Student: The target is Glutaredoxin.1/MT3292, from Actinomycetes: MGEREVVVYWRPGCPFCWRLRTGLRRRGLPTKEVNIWSDPDAAAVVRSVAGGHETVPTVVVGDLAMVNPTAGQVVNAVRAHAPELLARSSNGGWWTVLRSRLGAR

The starting binder is a nanobody, numbered sequentially along its chain: QVQLVETGGGLVQPGGSLRLSCTASGFLLSKYISTWYRQAPGKQRELVAVILGKEGITNYTDSVRGRFTISRDNTKNMVYLQMNSLKPEDTAVYYCNVVNNSSWGQGTQVTVSS

Modelled complex:
């Protein structure tokens, strides 16, 4: 438990989940992906933060929960609340390269 | 080493109250979503309560809403579960944890018996 993770709760057949997971992967943000259909404790967490529904995708970073966020919203939240995760990315070059190539992203 | 220790369980009569405590070591509770779960014999572990964010936003499973209160003391690195109006169906081992931690403490037994 020594480090915080970006945890993405998802389920099979969820188009928004696919879009978010793809967008975060493209941005090089390391995540832990948890299929709530195979993890009852995870499903309960999602229900507790999403108004009693198993709304996916749901993202948890440390003490922050985001229901149905975009990849950009997740990145912005990580930058504001857990910036160390950006520095420890195994694809840290992706973040650095994207920022330097695009400027204002 | 990450460790969570639950205390405060016991035997109470229906309608009674208990306050459970959870002490964390090796990490700061304020950086994670804190949870209480319970597991009755022969049943699947169920989430009871959560507390998240700096403002301490809480939520509860329906069967305990209005009776149980989760709270956190960040200066002591502790999380609590105040249990009021206890019922026999609240009998279980209670565990605290944080979201995305796969290690569980020993839990604390709560027995509600007439």

How does it sit?

Tutor: The structures and the effects of each sequence change all come from computer prediction, not measurement. The binder's CDR1 and CDR2 loops make backbone hydrogen bonds to the target's Gly62 and Asp63. CDR3 reaches the target's N-terminal region, Lys32 and Val45. The framework lies along a target helix, where the binder's Tyr37 and Arg45 engage Asp41 and its Leu47 rests on Ala44.

Student: Each candidate is compared with the incumbent, the best design so far, and every substitution is in the binder. Say whether glycine 53 to serine with asparagine 59 to leucine raises binding.

Tutor: It doesn't; predicted binding falls sharply, and no reliable pose emerges. In the incumbent's CDR2, Gly53 hydrogen-bonds to the backbone of the target's Asp63, and Asn59 to that of its Ser48. Leucine's side chain cannot hydrogen-bond, but either substitution could be responsible.

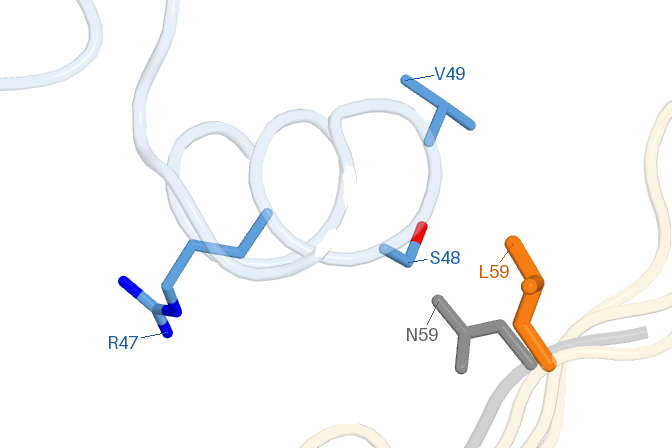
Asparagine 59 to leucine near the target's Arg47, Ser48 and Val49, with the old side chain gray, the new one orange and target residues blue. Throughout, dashed lines are the polar contacts of just the one model drawn; the discussion ignores those that don't recur across predictions.

Student: Would isoleucine 33 to threonine likely compromise the binder's hold on the target?

Tutor: Yes, the prediction is a much weaker hold, with no dependable placement. Ile33, in CDR1, lies against the target's Val60 and Asp63 and bonds backbone to backbone with its Gly62. Threonine is also branched, but smaller and polar, so this spot probably needs isoleucine's hydrophobic bulk.

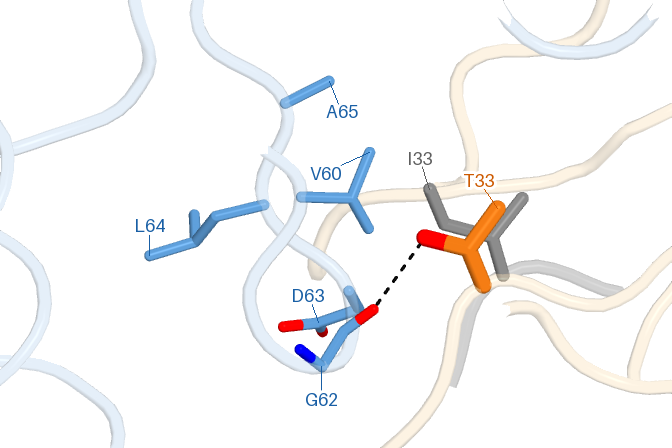
Isoleucine 33 to threonine beside the target's Val60, Gly62 and Asp63.

Student: I'd welcome your opinion on whether lysine 31 to glutamine with asparagine 101 to phenylalanine pushes affinity up or down.

Tutor: Neither direction, the predictions suggest. In CDR1, Gln31 removes a positive charge near the target's Arg4 and keeps the backbone bond to its Asp63. In CDR3, Phe101 touches the target's Met1 as Asn101 does. Easing the repulsion brings no evident gain in this pairing, and the incumbent stays.

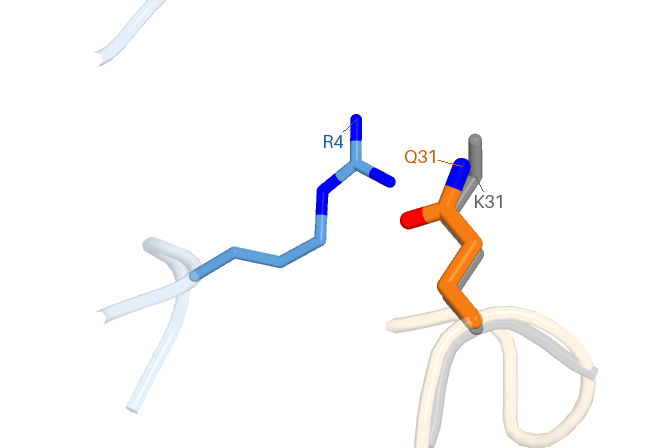
Lysine 31 to glutamine beside the target's Arg4.

Student: Would leucine 52 to lysine with glycine 53 to glutamine leave the binder binding any differently from the incumbent?

Tutor: Yes, far more weakly in the model, which cannot settle on a pose. Leu52 only grazes the target's Val49, Asp63 and Ala65, while Gly53 makes its backbone bond to Asp63. Lysine might seem suited to an aspartate neighbor, but any benefit is invisible in this pair.

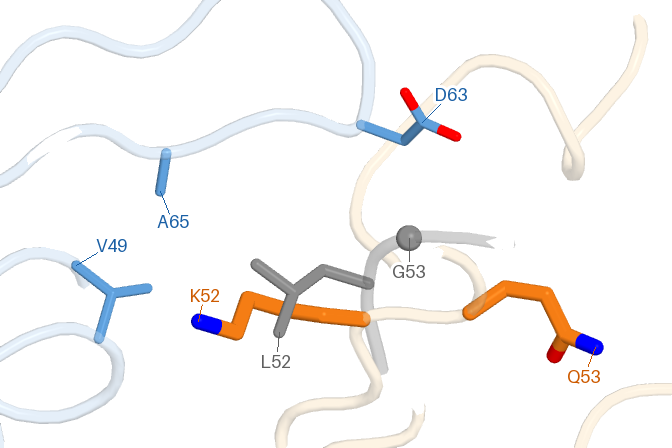
Leucine 52 to lysine and glycine 53 to glutamine near the target's Val49, Asp63 and Ala65.

Student: What's the binding verdict on isoleucine 33 to lysine with valine 99 to isoleucine?

Tutor: Unfavorable: much weaker predicted binding and no trustworthy pose. Ile33 and CDR3's Val99 rest on the target's Val60 and Val45, respectively. Burying a charge against valine is plausibly costly, though the extra bulk at 99 may also matter.

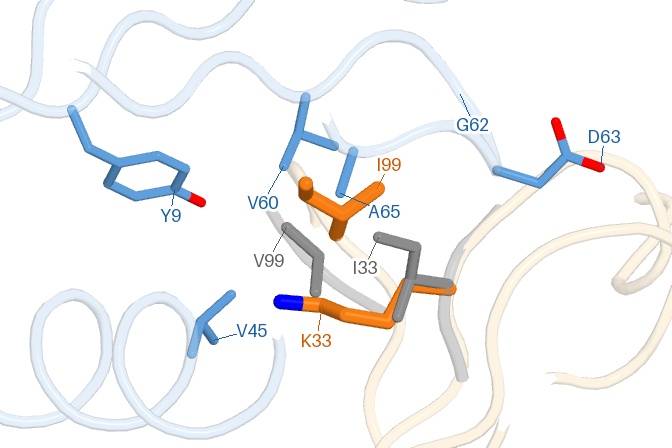
Isoleucine 33 to lysine and valine 99 to isoleucine, laid onto the earlier pose near the target's Val45, Val60 and Asp63.

Student: Does tyrosine 32 to tryptophan with isoleucine 33 to serine help or hurt?

Tutor: It hurts predicted binding badly, leaving the placement uncertain. The incumbent's Tyr32 leans on the target's Met1 and Arg4. Serine at 33 gives up even more hydrophobic surface than threonine, which could suffice to explain this, so we learn little about tryptophan.

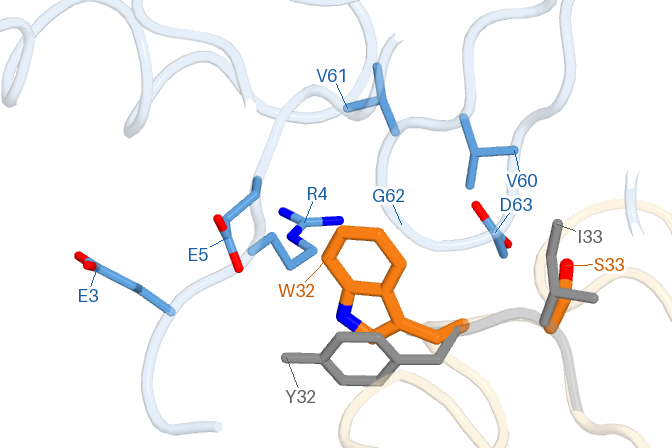
Tyrosine 32 to tryptophan and isoleucine 33 to serine, laid onto the earlier pose near the target's Arg4, Val60 and Asp63.

Student: Say whether lysine 31 to glutamine with asparagine 100 to glutamine raises binding.

Tutor: It does, by a large predicted margin, and this becomes the incumbent. In CDR3, Asn100 hydrogen-bonds to the target's Glu5 and Lys32 and touches its Val7. The longer Gln100 gives up Val7 but still bonds to Glu5 and, through its backbone, Lys32. It adds hydrogen bonds to the backbone of the target's Glu3 and Glu5, and lies along Met1, Arg4 and Glu5. The binder's Gln31 keeps its backbone bond without lysine's repulsion. The extra reach at 100 is an attractive explanation, but neither substitution appears alone.

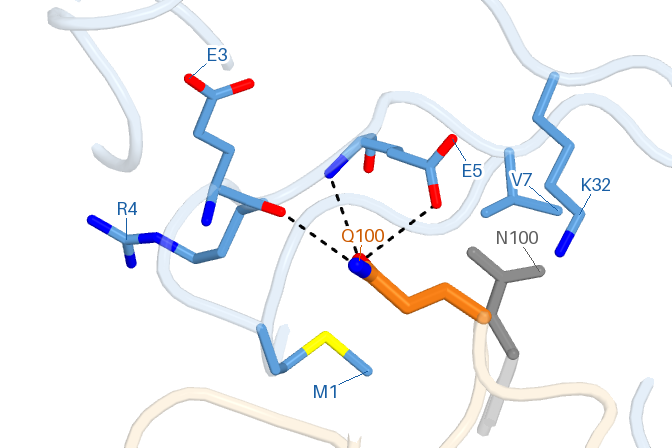
Asparagine 100 to glutamine among the target's Met1, Glu3, Arg4, Glu5, Val7 and Lys32.

Student: Would valine 99 to tyrosine likely compromise the hold?

Tutor: Yes, severely, according to the prediction, and no convincing pose remains. Val99 now nestles against the target's Val45 and Val60. A large ring with a hydroxyl probably cannot fit that small hydrophobic space.

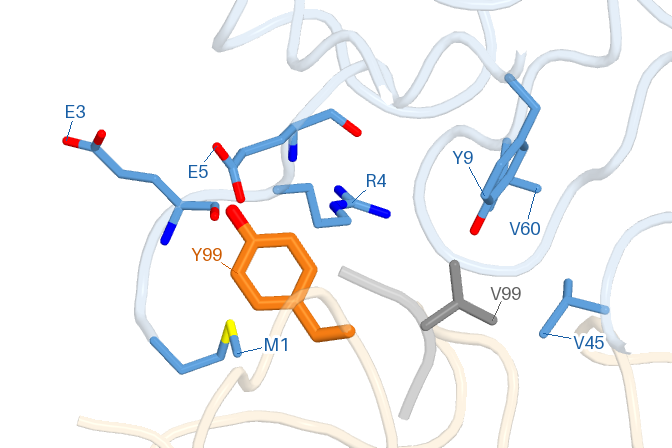
Valine 99 to tyrosine, laid onto the earlier pose near the target's Tyr9, Val45 and Val60.

Student: What's your opinion: does phenylalanine 27 to leucine with isoleucine 57 to lysine push affinity up or down?

Tutor: Up; predicted affinity clearly improves, and both substitutions join the incumbent. In CDR1, Phe27 touches the target's Met1, whereas Leu27 has no persistent target contact. Position 57, in CDR2, has none before or after. The contacts don't explain this gain.

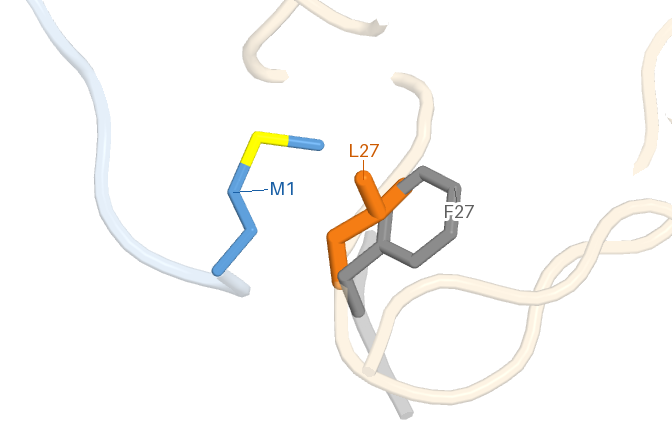
Phenylalanine 27 to leucine near the target's Met1.

Student: Would serine 102 to asparagine leave binding any different?

Tutor: Yes, it is predicted to be much weaker. Ser102, in CDR3, just brushes the target's Lys32; Asn102 instead brushes its Arg105, and the pose shifts. The binder's Gln100 loses a hydrogen bond to the target's Glu5, while its Gln44 and Trp104 come away from the target's Pro40 and Asp41. A marginal contact position can apparently influence how the whole binder sits.

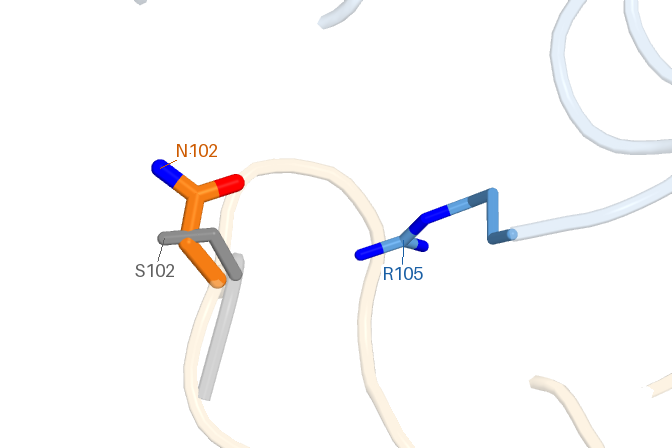
Serine 102 to asparagine near the target's Arg105, with the old binder laid onto the new pose.

Student: What's the verdict on glutamine 31 to arginine with asparagine 101 to serine?

Tutor: Indifferent: no real change in predicted binding, so the incumbent stays. Arg31 puts a positive charge back against the target's Arg4 but preserves the backbone bond to its Asp63. Ser101 gives up a faint touch on the target's Met1. The same contacts of the binder's Gln44, Gln100 and Trp104 disappear as with Asn102, so those losses alone probably don't explain that candidate's drop.

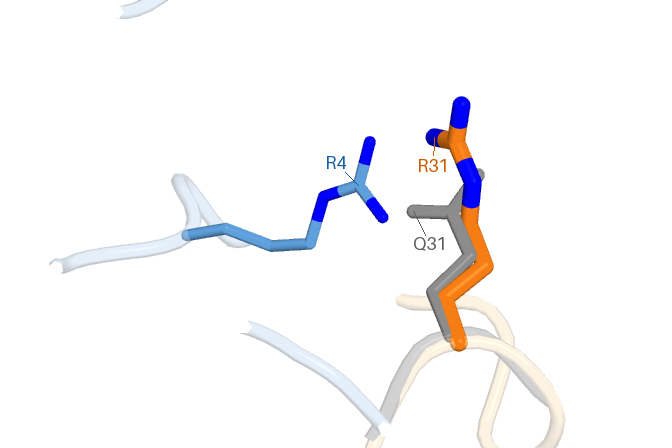
Glutamine 31 to arginine beside the target's Arg4.

Student: Does valine 50 to isoleucine with glutamine 100 to phenylalanine help or hurt?

Tutor: It hurts, with a clear fall in predicted binding. Ile50, in CDR2, meets the target's Ser48 as valine does. Phe100 keeps the backbone bond to the target's Lys32 but loses glutamine's contacts with Glu3, Arg4 and Glu5. A nonpolar ring cannot replace an amide's hydrogen bonds, which is the likelier cause, though Ile50 may contribute.

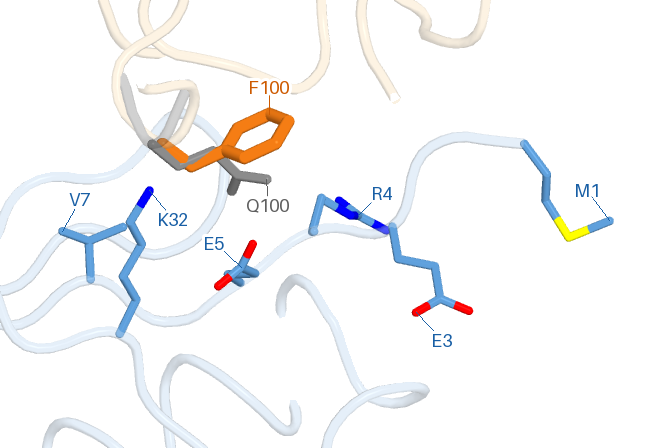
Glutamine 100 to phenylalanine near the target's Glu3, Arg4, Glu5 and Lys32.

Student: Say whether glycine 53 to lysine with valine 99 to tryptophan raises binding.

Tutor: It doesn't; predicted binding drops steeply, without a credible pose. Gly53 meets the backbone of the target's Asp63, and Val99 its Val45 and Val60. Both gain a great deal of bulk, and either could crowd the interface.

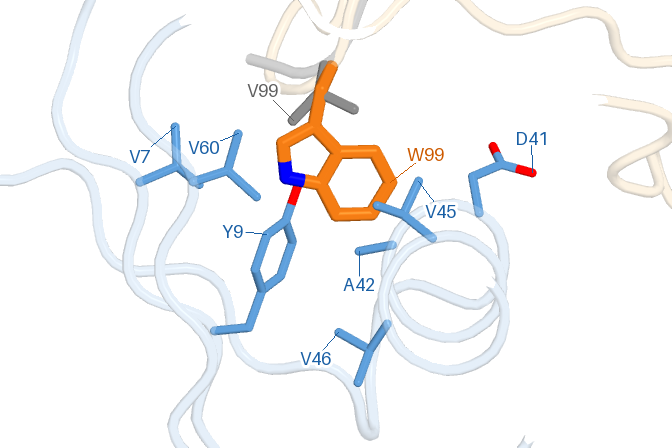
Valine 99 to tryptophan, laid onto the earlier pose near the target's Tyr9, Val45 and Val60.

Student: Would glutamine 31 to asparagine with isoleucine 33 to arginine likely compromise the hold?

Tutor: Yes, the modelled hold is far weaker and the pose unresolved. Gln31 bonds to the target's Asp63 through its backbone, which asparagine could in principle do too. I suspect Arg33 more, since it brings charge where isoleucine covers the target's Val60, but the pair doesn't separate them.

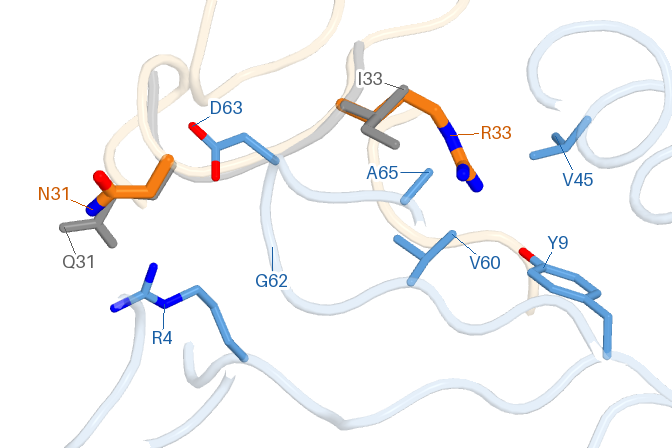
Isoleucine 33 to arginine and glutamine 31 to asparagine, laid onto the earlier pose near the target's Arg4, Val60 and Asp63.

Student: I'd welcome your opinion on whether glycine 26 to tyrosine with tyrosine 32 to glutamine pushes affinity up or down.

Tutor: Far down in the prediction, with no reliable placement. In the incumbent's CDR1, Gly26 skims the target's Gly2, and Tyr32 rests on its Arg4. Aromatic rings pair well with arginine, so losing that ring may matter, as may restricting the loop at 26.

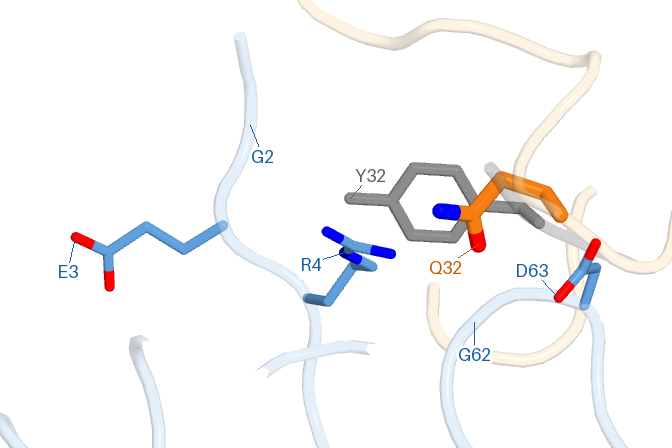
Tyrosine 32 to glutamine near the target's Glu3, Arg4 and Asp63.

Student: Would glycine 53 to serine, on its own, leave the binder binding any differently?

Tutor: Yes, it is expected to bind far more weakly, and no clear pose is found. Even a small side chain is enough here. The backbone bond to the target's Asp63 probably requires a close approach or a loop shape that glycine permits, which fits the candidates carrying glutamine and lysine at 53 too.

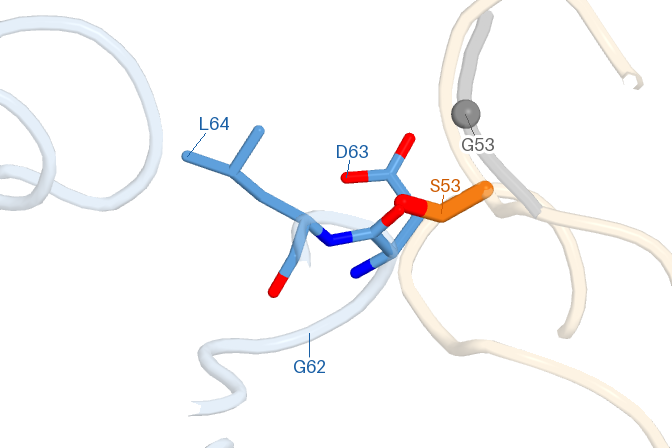
Glycine 53 to serine, laid onto the earlier pose beside the target's Gly62, Asp63 and Leu64.

Student: What's the binding verdict on valine 50 to leucine?

Tutor: Favorable: plainly stronger predicted binding, making this the incumbent. Leu50 still sits against the target's Ser48, and the binder's Asn59 gains a hydrogen bond to that serine alongside its existing bond to the backbone. Leucine's longer shape, branched farther out, may seat this part of the binder better against the helix.

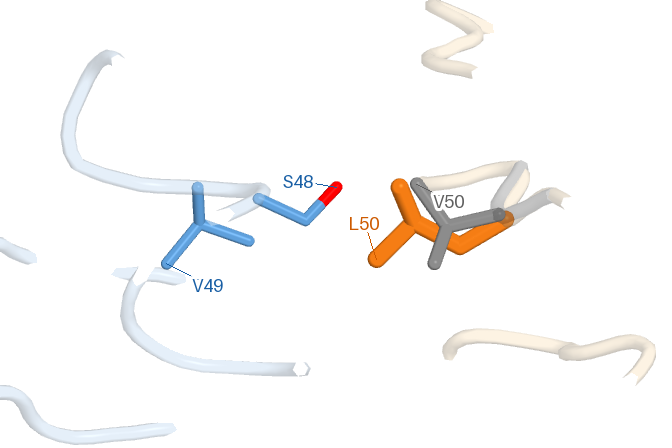
Valine 50 to leucine beside the target's Ser48 and Val49.

Student: Does tyrosine 32 to proline with leucine 50 to aspartate help or hurt?

Tutor: It hurts greatly in the prediction, and the pose is no longer dependable. Proline removes the ring lying on the target's Arg4 and constrains CDR1's backbone. Aspartate puts a charge where leucine covers the target's Ser48. Either could account for the loss.

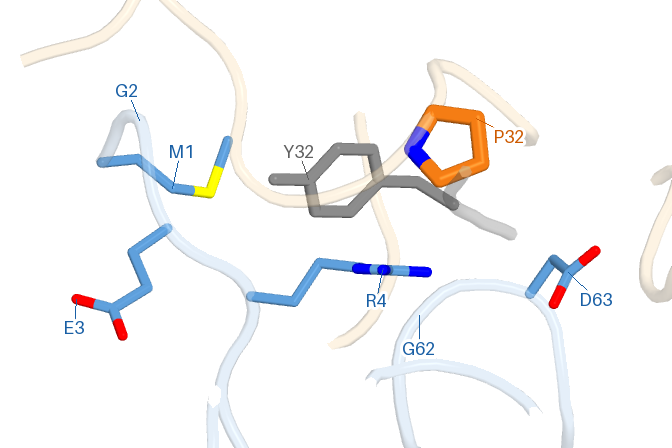
Tyrosine 32 to proline, laid onto the earlier pose near the target's Arg4, Gly62 and Asp63.

Student: Say whether leucine 50 to glycine with serine 102 to alanine raises binding.

Tutor: It doesn't; computed binding is much lower, with no well-defined pose. Glycine removes the side chain resting on the target's Ser48, probably leaving a gap. Alanine removes the hydroxyl from a residue that grazes the target's Lys32 and is already known to be sensitive, so the blame stays unassigned.

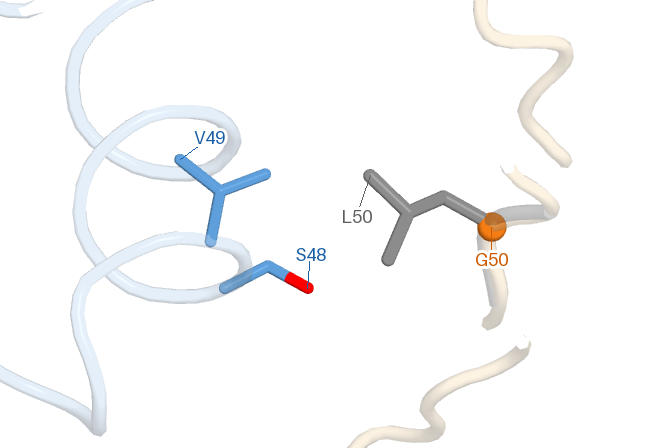
Leucine 50 to glycine, laid onto the earlier pose beside the target's Ser48 and Val49.

Student: Which design is best overall?

Tutor: The incumbent, carrying Leu27, Gln31, Leu50, Lys57 and Gln100. Its interface is confidently modelled, and its predicted binding is far stronger than the starting design's.

Its sequence is: QVQLVETGGGLVQPGGSLRLSCTASGLLLSQYISTWYRQAPGKQRELVALILGKEGKTNYTDSVRGRFTISRDNTKNMVYLQMNSLKPEDTAVYYCNVVQNSSWGQGTQVTVSS

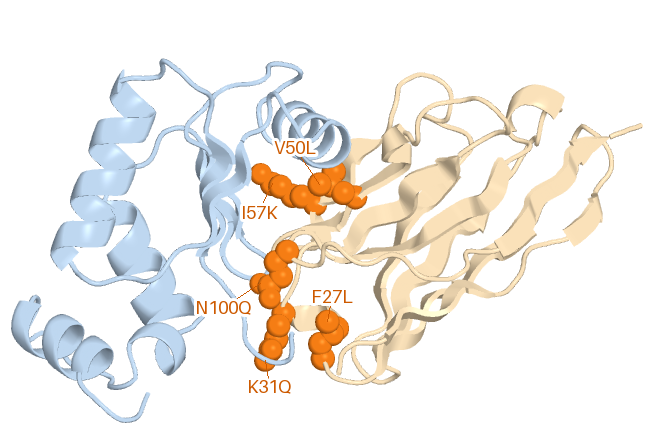
The whole final complex, with the target pale blue, the binder pale orange and side chains that differ from the start as orange spheres.

Student: So what does this target want from a binder?

Tutor: The predictions favor closely fitted aliphatic side chains: the binder's Ile33 and Val99 against the target's Val60 and Val45, and Leu50 against its Ser48. They favor glycine at binder position 53, which, along with positions 31 and 33, makes backbone bonds to the target's Gly62 and Asp63 loop. Glutamine at 100 appears suited to hydrogen bonding with the target's Glu3 and Glu5, although it is never tested alone.

Around that core, the best design keeps Tyr32 on the target's Arg4, Asn59 on its Ser48, and the framework's Tyr37, Arg45 and Trp104 on its Asp41. Binder positions 31 and 101 seem tolerant, while Leu27 and Lys57 are favored as a pair for unclear reasons.

The predictions argue against polar or charged residues at binder position 33, a side chain at 53, large rings at 99 and asparagine at 102. With less certainty, because the substitutions come in pairs, they also discourage losing the ring at 32, the amide at 100 or the hydrophobic bulk at 50.